Tuning a minibinder against an Escherichia coli SMI1/KNR4 family protein

This site poses a problem of mixed chemistry. Acidic side chains and exposed backbone groups lie among aromatic and aliphatic patches, so a binder has to cover greasy surface while replacing the hydrogen bonds that the polar groups would otherwise make with water. The target was an SMI1/KNR4 family protein from Escherichia coli, and the binder had 87 residues. All structures and effects on binding described here were computed, and none was measured.

Target sequence: MAIEISHGISNLDIEKISSLYGITFPNSYINFLSNYNGLFIGSNSYCSIPCLKVDDGEIEFQELYGINTSNPLFDLTKVNNIRDEIVVFKQPFIIGADPVDNFFLFSGNKNDAAIYYWDRTHIHFGDGFDYHEVNEEGNIYMIFEDFSDFYNAIISNVGGENNIIKVIF

Starting binder: MKKSISEILGFASNWNLQRLKQIVYEALQEGKSAEEIYEKLKEYVKKNSNLPEEEQKKGLIYYLFVMAELSSRGEVYKEILEEALKR

This is the structural model for those sequences.
């Protein structure tokens, strides 16, 4: 299976989520939700995005969450229950994940459309193992200036099967 | 010290973490049980690892434990882990 997408949702449903989380979504993300409302890199496909900020020079991409998906596995509201762990941002909002649930997110700041990558693996292992928490240098990195650039990077860097199919999420 | 999930799992060879998540999520979309998902994960590991069978099982159990802690869908991985721990 290739790149899986869901069914787009109404602007009314998008506005409800925007209101619930206290965030104004960029237009490019609204368009994604309206048309696709979820994206998953399926079997026989893979996605690695160049990123000079991480040691390996690339990050893996797995999924963008949707709103009101039929299968709650893909729904963004449950994943955002953990947004309070992101103390460096006032109103953070999680939109996607890599293969091990490191997260892609908006900061939630009114004039900040950037996409951030949150590396959770070093925080969640070793109770007596600690490092200084820094935003871009420690565990949260700004990787794209807006969602449109992020989305284009995702699609451009899919390897293997790269056709897009609609799946009931 | 910073450790990747691969370093934490203690193996650097044939396992693709993206493929493991794909196996779990696709099986869930197909309505598979935790037991069926565990069998699919075992099949993947057997085909894609040069480790002895006991080490394959230990690594897969540790992967499931890590994902039960990390994942926003940790309850899914916990159910699969429970199947893996049965005799």
């Amino acid at each position: 299976m290739a790149i899986e997408i869901s069914h787009g949702i109404s602007n009314l449903d998008i506005e409800k989520i925007s209101s619930l989380y206290g965030i104004t979504f960029p237009n490019s993300y609204i368009n994604f939700l309206s048309n696709y409302n979820g994206l998953f890199i399926g079997s026989n496909s893979y996605c690695s995005i160049p990123c000079l900020k991480v040691d390996d020079g690339e990050i893996e991409f797995q999924e963008l969450y949707g709103i009101n998906t039929s299968n709650p596995l893909f729904d963004l509201t449950k994943v955002n229950n953990i947004r309070d762990e992101i103390v460096v941002f006032k109103q953070p909002f999680i939109i996607g994940a890599d293969p091990v649930d490191n997260f892609f997110l908006f900061s939630g700041n009114k004039n900040d459309a950037a996409i951030y990558y949150w590396d959770r693996t070093h925080i969640h292992f070793g109770d007596g193992f600690d490092y200084h928490e820094v935003n871009e240098e420690g565990n949260i990195y700004m990787i794209f200036e807006d969602f449109s650039d992020f989305y284009n990077a995702i699609i451009s860097n899919v390897g293997g099967e790269n056709n897009i199919i609609k799946v009931i999420f | 010290m910073k450790k990747s999930i691969s370093e934490i799992l203690g193996f650097a060879s044939n396992w693709n973490l993206q493929r493991l998540k794909q196996i779990v999520y696709e099986a869930l979309q197909e309505g598979k049980s935790a037991e069926e998902i565990y069998e699919k994960l075992k099949e993947y590991v057997k085909k894609n690892s040069n480790l002895p069978e006991e080490e394959q099982k230990k690594g897969l159990i540790y992967y499931l434990f890590v994902m039960a802690e990390l994942s926003s869908r940790g309850e899914v991985y916990k159910e699969i882990l429970e199947e893996a721990l049965k005799r």

Each design was built on the template, meaning the best binder so far, and compared with it. Changes always refer to the binder.

Leu70→Asp gave a much poorer predicted binder. Leu70, in the fourth helix, had rested against the target's Thr121 and His124, with a backbone hydrogen bond to Arg120. The variant could not be placed reliably on the target, so its contacts are unknown, but a short carboxylate was probably an unsuitable substitute for that nonpolar packing.

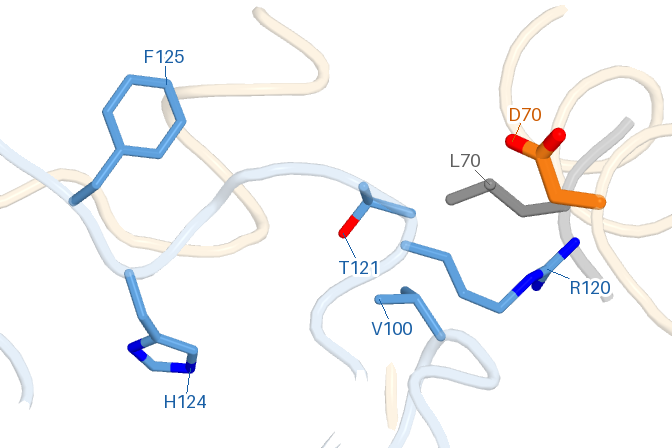
Leu70→Asp near the target's Arg120, Thr121 and His124, with the old side chain in gray, the new one in orange and target residues in blue. Here and below, any dashes link polar atoms that lie close in one sampled model; some don't hold up in repeat predictions, and the text doesn't count them.

With Arg19→Leu/Lys21→Arg, both in the second helix, the design was a far poorer predicted binder and had no dependable binding mode. Arg19 had hydrogen-bonded to the target's Ser43. Lys21 had lain against the target's Gln62 and Pro99, forming salt bridges with Glu63 and Asp101 and a hydrogen bond to the Asp98 backbone. Leucine cannot hydrogen-bond through its side chain, and arginine's broad tip may not fit where lysine's did. Either could have been responsible.

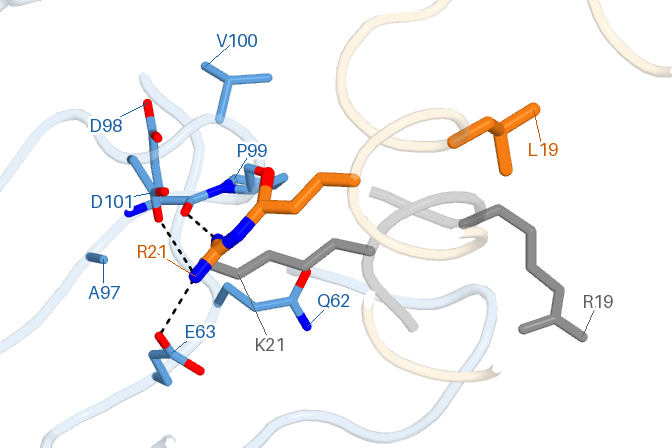
Arg19→Leu/Lys21→Arg, with the target's Glu63, Asp98, Pro99 and Asp101.

Glu26→Met/Glu75→Ile also made a much poorer predicted binder, with an uncertain position on the target. Glu26, in the second helix, had hydrogen-bonded to the side chain and backbone of the target's Ser43, while Glu75, in the fifth, paired with the target's Lys78. Losing these polar links presumably outweighed any relief of repulsion between Glu26 and the target's nearby Glu4.

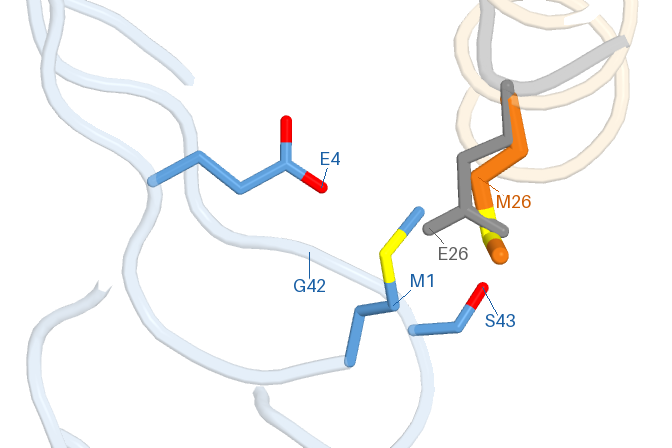
Glu26→Met laid onto the template's pose, near the target's Glu4 and Ser43.

The Val66→Gly/Leu70→Tyr design was a far poorer predicted binder, and no convincing complex emerged. Val66 had no persistent target contact, but glycine could have loosened the fourth helix. Tyrosine may also have been too bulky for leucine's place against the target's Thr121 and His124.

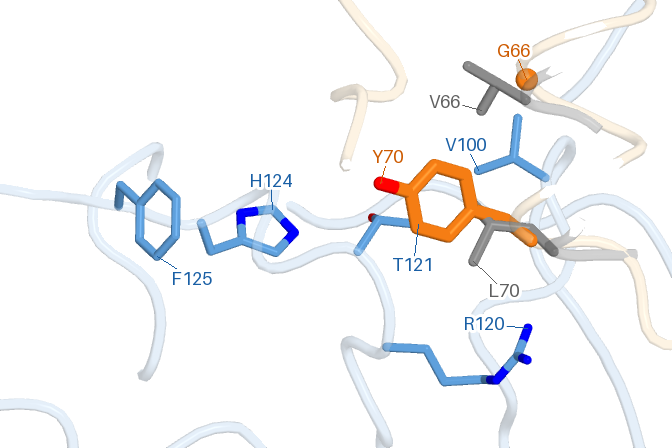
Val66→Gly/Leu70→Tyr, with the target's Arg120, Thr121 and His124.

Combining Gln22→Ser/Leu70→Glu produced a much poorer predicted binder that lacked a settled placement. From the second helix, Gln22 had hydrogen-bonded to the backbone of the target's Ile41, Gly42 and Ser45. Serine was probably too short to span those groups, and glutamate put a charge where leucine had packed, so the effects could not be separated.

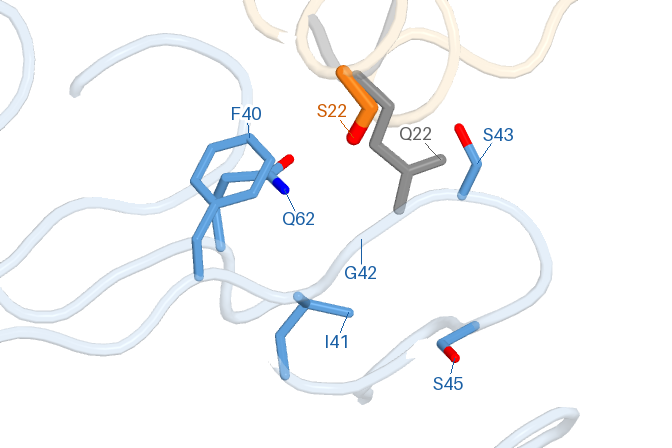
Gln22→Ser laid onto the template's pose, beside the target's Ile41, Gly42 and Ser45.

After Val66→Arg/Glu75→Tyr, the protein was a far poorer predicted binder, again without a trustworthy complex. Tyrosine could not reproduce the salt bridge to the target's Lys78, and arginine may have disturbed the binder's own packing around position 66.

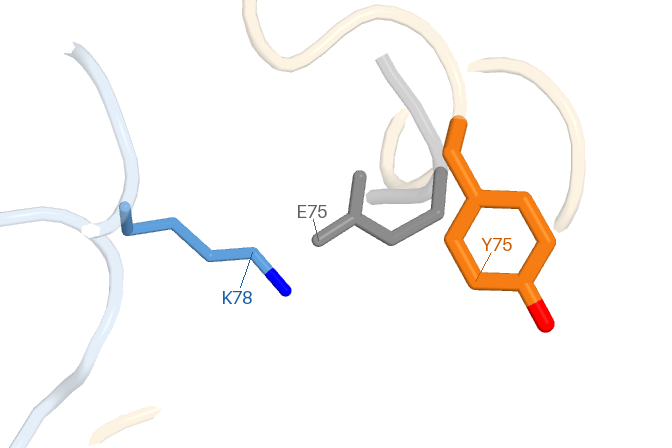
Glu75→Tyr beside the target's Lys78.

Ser71→Tyr alone yielded a much poorer predicted binder. Ser71, in the loop after the fourth helix, had hydrogen-bonded to the target's Asp101. The variant's placement was unresolved, but a hydroxyl at the far end of a ring could hardly have occupied the same spot, and the ring may have crowded the interface.

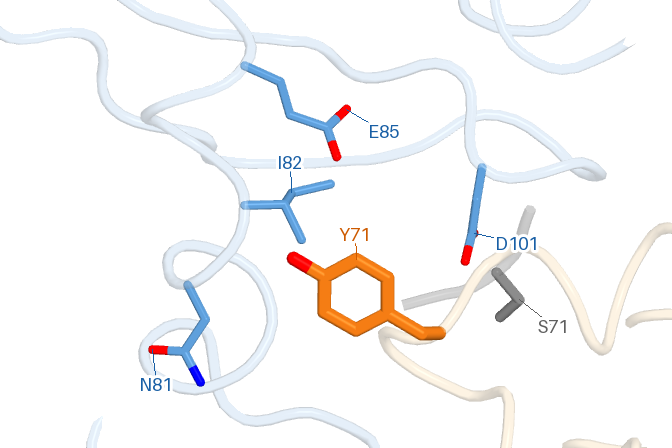
Ser71→Tyr laid onto the template's pose, near the target's Ile82 and Asp101.

Next door, Ser72→Gly made the design a far poorer predicted binder, with no reliable docking position. Ser72 had touched the target's Val79 and hydrogen-bonded to Asp101 through both backbone and side chain. Glycine offered no side chain for packing and probably made the loop more flexible.

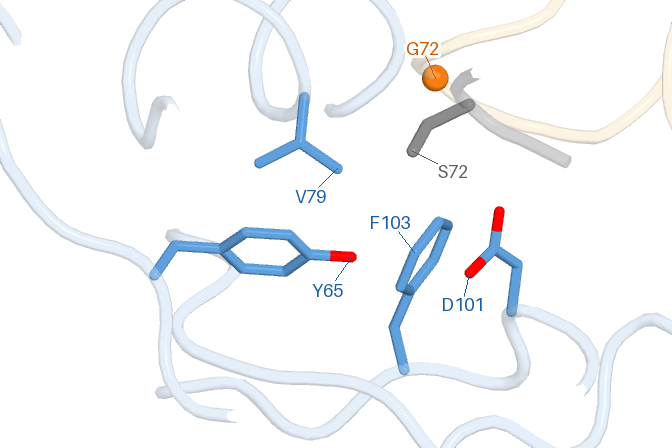
Ser72→Gly near the target's Val79, Asp101 and Phe103.

Ser72→Pro gave a better predicted binder and became the template. Proline gave up serine's hydrogen bonds, yet it packed against the target's Val79, Ile82, Asp101 and Phe103. Since glycine had also lacked the hydroxyl, the contrast suggests that filling this largely hydrophobic recess, and perhaps stiffening the loop, mattered more than hydrogen bonding.

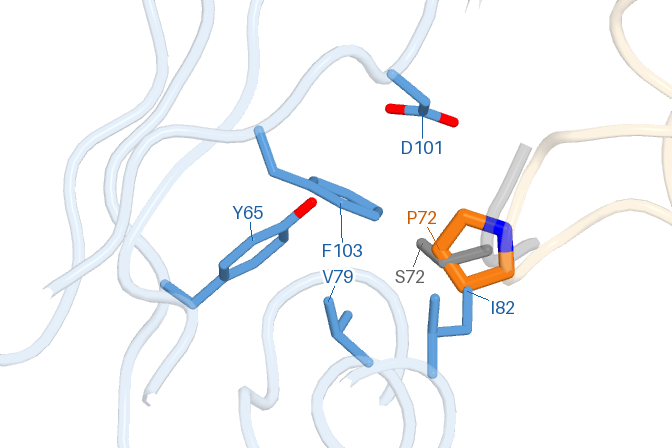
Ser72→Pro among the target's Val79, Ile82, Asp101 and Phe103.

Against that template, Gln18→Asn/Lys21→Arg was a much poorer predicted binder whose placement was unclear. Gln18, in the second helix, had lain against the target's Tyr46, Gln62 and Pro99 and hydrogen-bonded to the backbone of Cys47 and Phe61. Both changes kept the chemical class but altered the reach, which hints that geometry mattered here, although neither was tested alone.

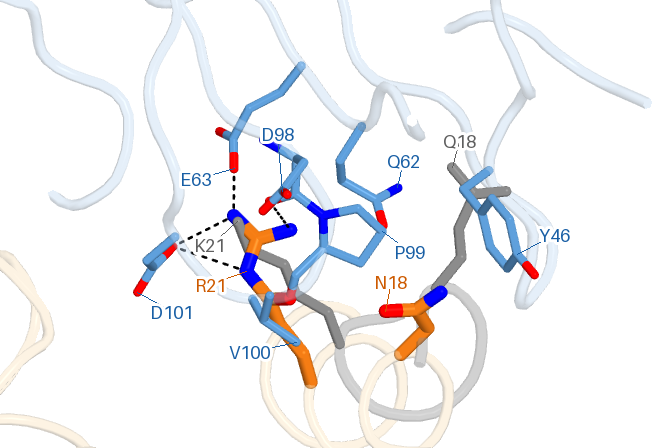
Gln18→Asn/Lys21→Arg, with the target's Tyr46, Gln62, Glu63 and Asp101.

A far poorer predicted binder came from Gln18→Arg/Leu28→Asn, which likewise gave no credible complex. Arginine is longer than glutamine, and its side chain cannot accept a hydrogen bond, so it may have mismatched the target's backbone. Asparagine, further along the same helix, replaced a leucine that had covered the target's Leu73 with a polar group.

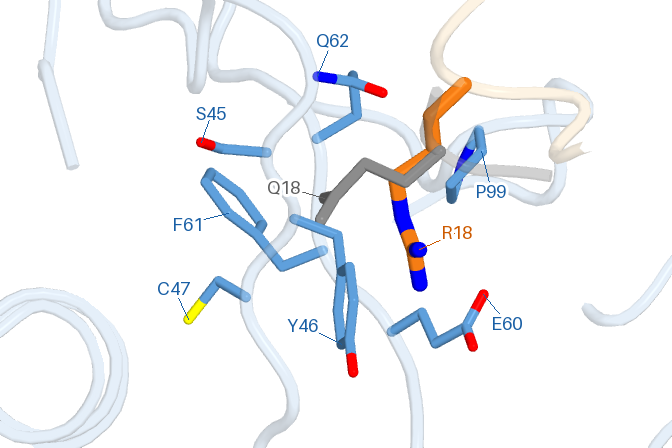
Gln18→Arg near the target's Tyr46, Cys47 and Phe61.

Glu26→Lys/Glu75→Arg left the design a much poorer predicted binder. Here the contacts could be compared, and neither new side chain held on to the target. The links to the target's Ser43 and Lys78 disappeared. The binder's Gln29 also left the target's Phe74, although Gln22 gained contact with the target's Phe40. Positive charges apparently could not do the work of these glutamates, despite the target's overall acidity.

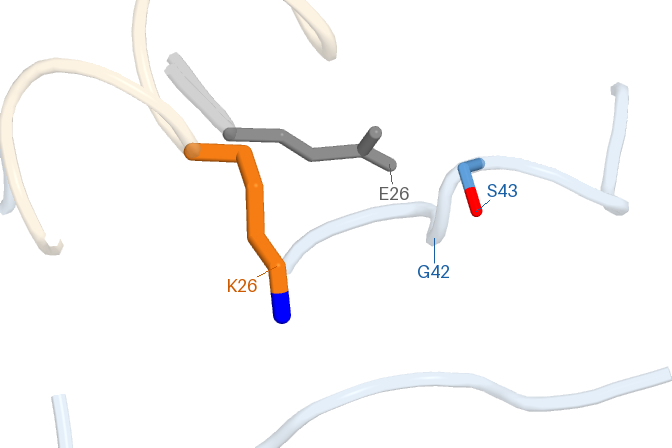
Glu26→Lys near the target's Gly42 and Ser43.

With Ile8→Lys/Arg73→His, the design was a better predicted binder, and both changes were carried into the new template. Position 8, in the first helix, had no lasting target contact before or after. In the loop, Arg73 had packed on the target's Leu73 and hydrogen-bonded to the backbone of the target's Pro72, Leu73 and Asp75. Histidine kept the Leu73 interactions and added packing and a hydrogen bond with the target's Lys78, plausibly because a mostly neutral ring suits a lysine neighbor better than arginine does. However, the binder also shifted, and its Ile5 lost contact with the target's Thr121, so histidine could not be given sole credit.

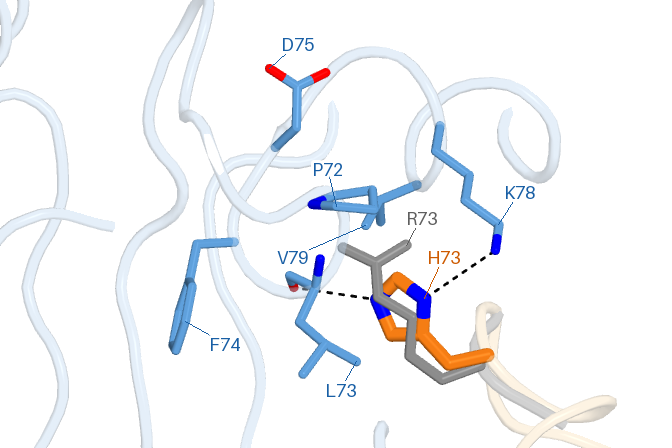
Arg73→His beside the target's Leu73, Asp75 and Lys78.

Lys21→Ile/Glu75→Gln turned that template into a far poorer predicted binder with no well-defined complex. The pair removed the charges that had met the target's Glu63 and Asp101 on one side and Lys78 on the other. Lost salt bridges were the likely cause, though each change's share is unknown.

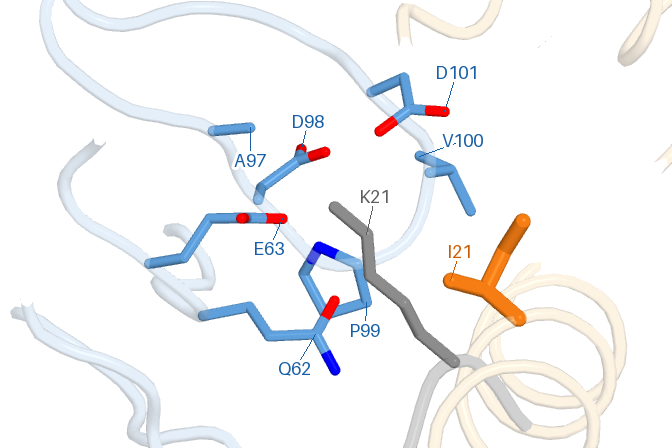
Lys21→Ile near the target's Glu63, Asp98 and Asp101.

Ile5→Lys was neither a better nor a poorer predicted binder to any clear degree, and the template stayed. Ile5, in the first helix, had only grazed the target's Glu60. Lysine formed a salt bridge with the target's Asp119 and a backbone hydrogen bond to Asp56. These new contacts do not explain the lack of a gain.

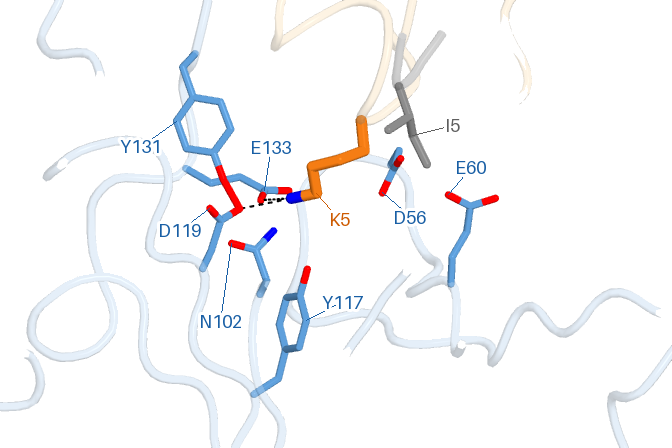
Ile5→Lys near the target's Asp56, Glu60 and Asp119.

The best design overall carried Ile8→Lys/Ser72→Pro/Arg73→His. It was a far better predicted binder than the starting protein, and its interface was modelled with confidence.

Final binder: MKKSISEKLGFASNWNLQRLKQIVYEALQEGKSAEEIYEKLKEYVKKNSNLPEEEQKKGLIYYLFVMAELSPHGEVYKEILEEALKR

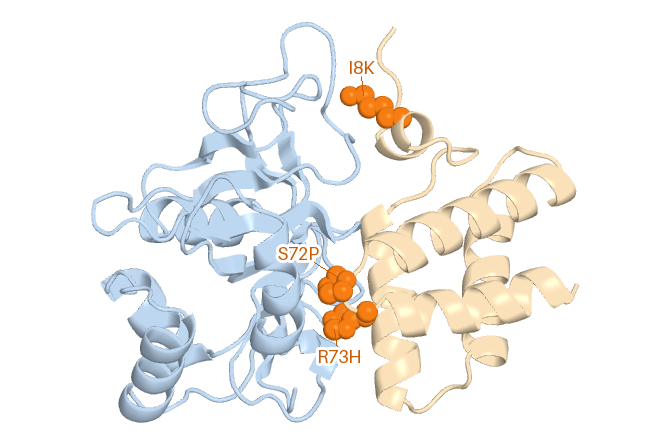
The final complex, with the target in pale blue, the binder in pale orange and side chains that differ from the start as orange spheres.

The predictions favor a binder whose second helix matches the target's polar groups closely: Gln18 and Gln22 for exposed backbone, Lys21 for Glu63 and Asp101, and Glu26 for Ser43. These were only changed alongside other residues, so their individual importance is inferred. Around them, the binder's Tyr25, Leu28 and Gln29 covered the target's patch of Phe40, Leu73 and Phe74, while its Leu9, Leu17 and Met67 covered Val100. Of these, only Leu28 was varied.

The clearest preferences lay in the binder's stretch from 70 to 72, with leucine at 70 against the target's Thr121, a small hydrogen-bond donor at 71 for Asp101, and proline at 72 for the recess by Val79, Ile82 and Phe103. More tentatively, the predictions favor histidine at 73 and glutamate at 75 facing the target's Lys78. They argue against an acid at 70, bulk at 71, glycine at 72, altering the reach of the polar side chains, or adding positive charge simply because the target is acidic.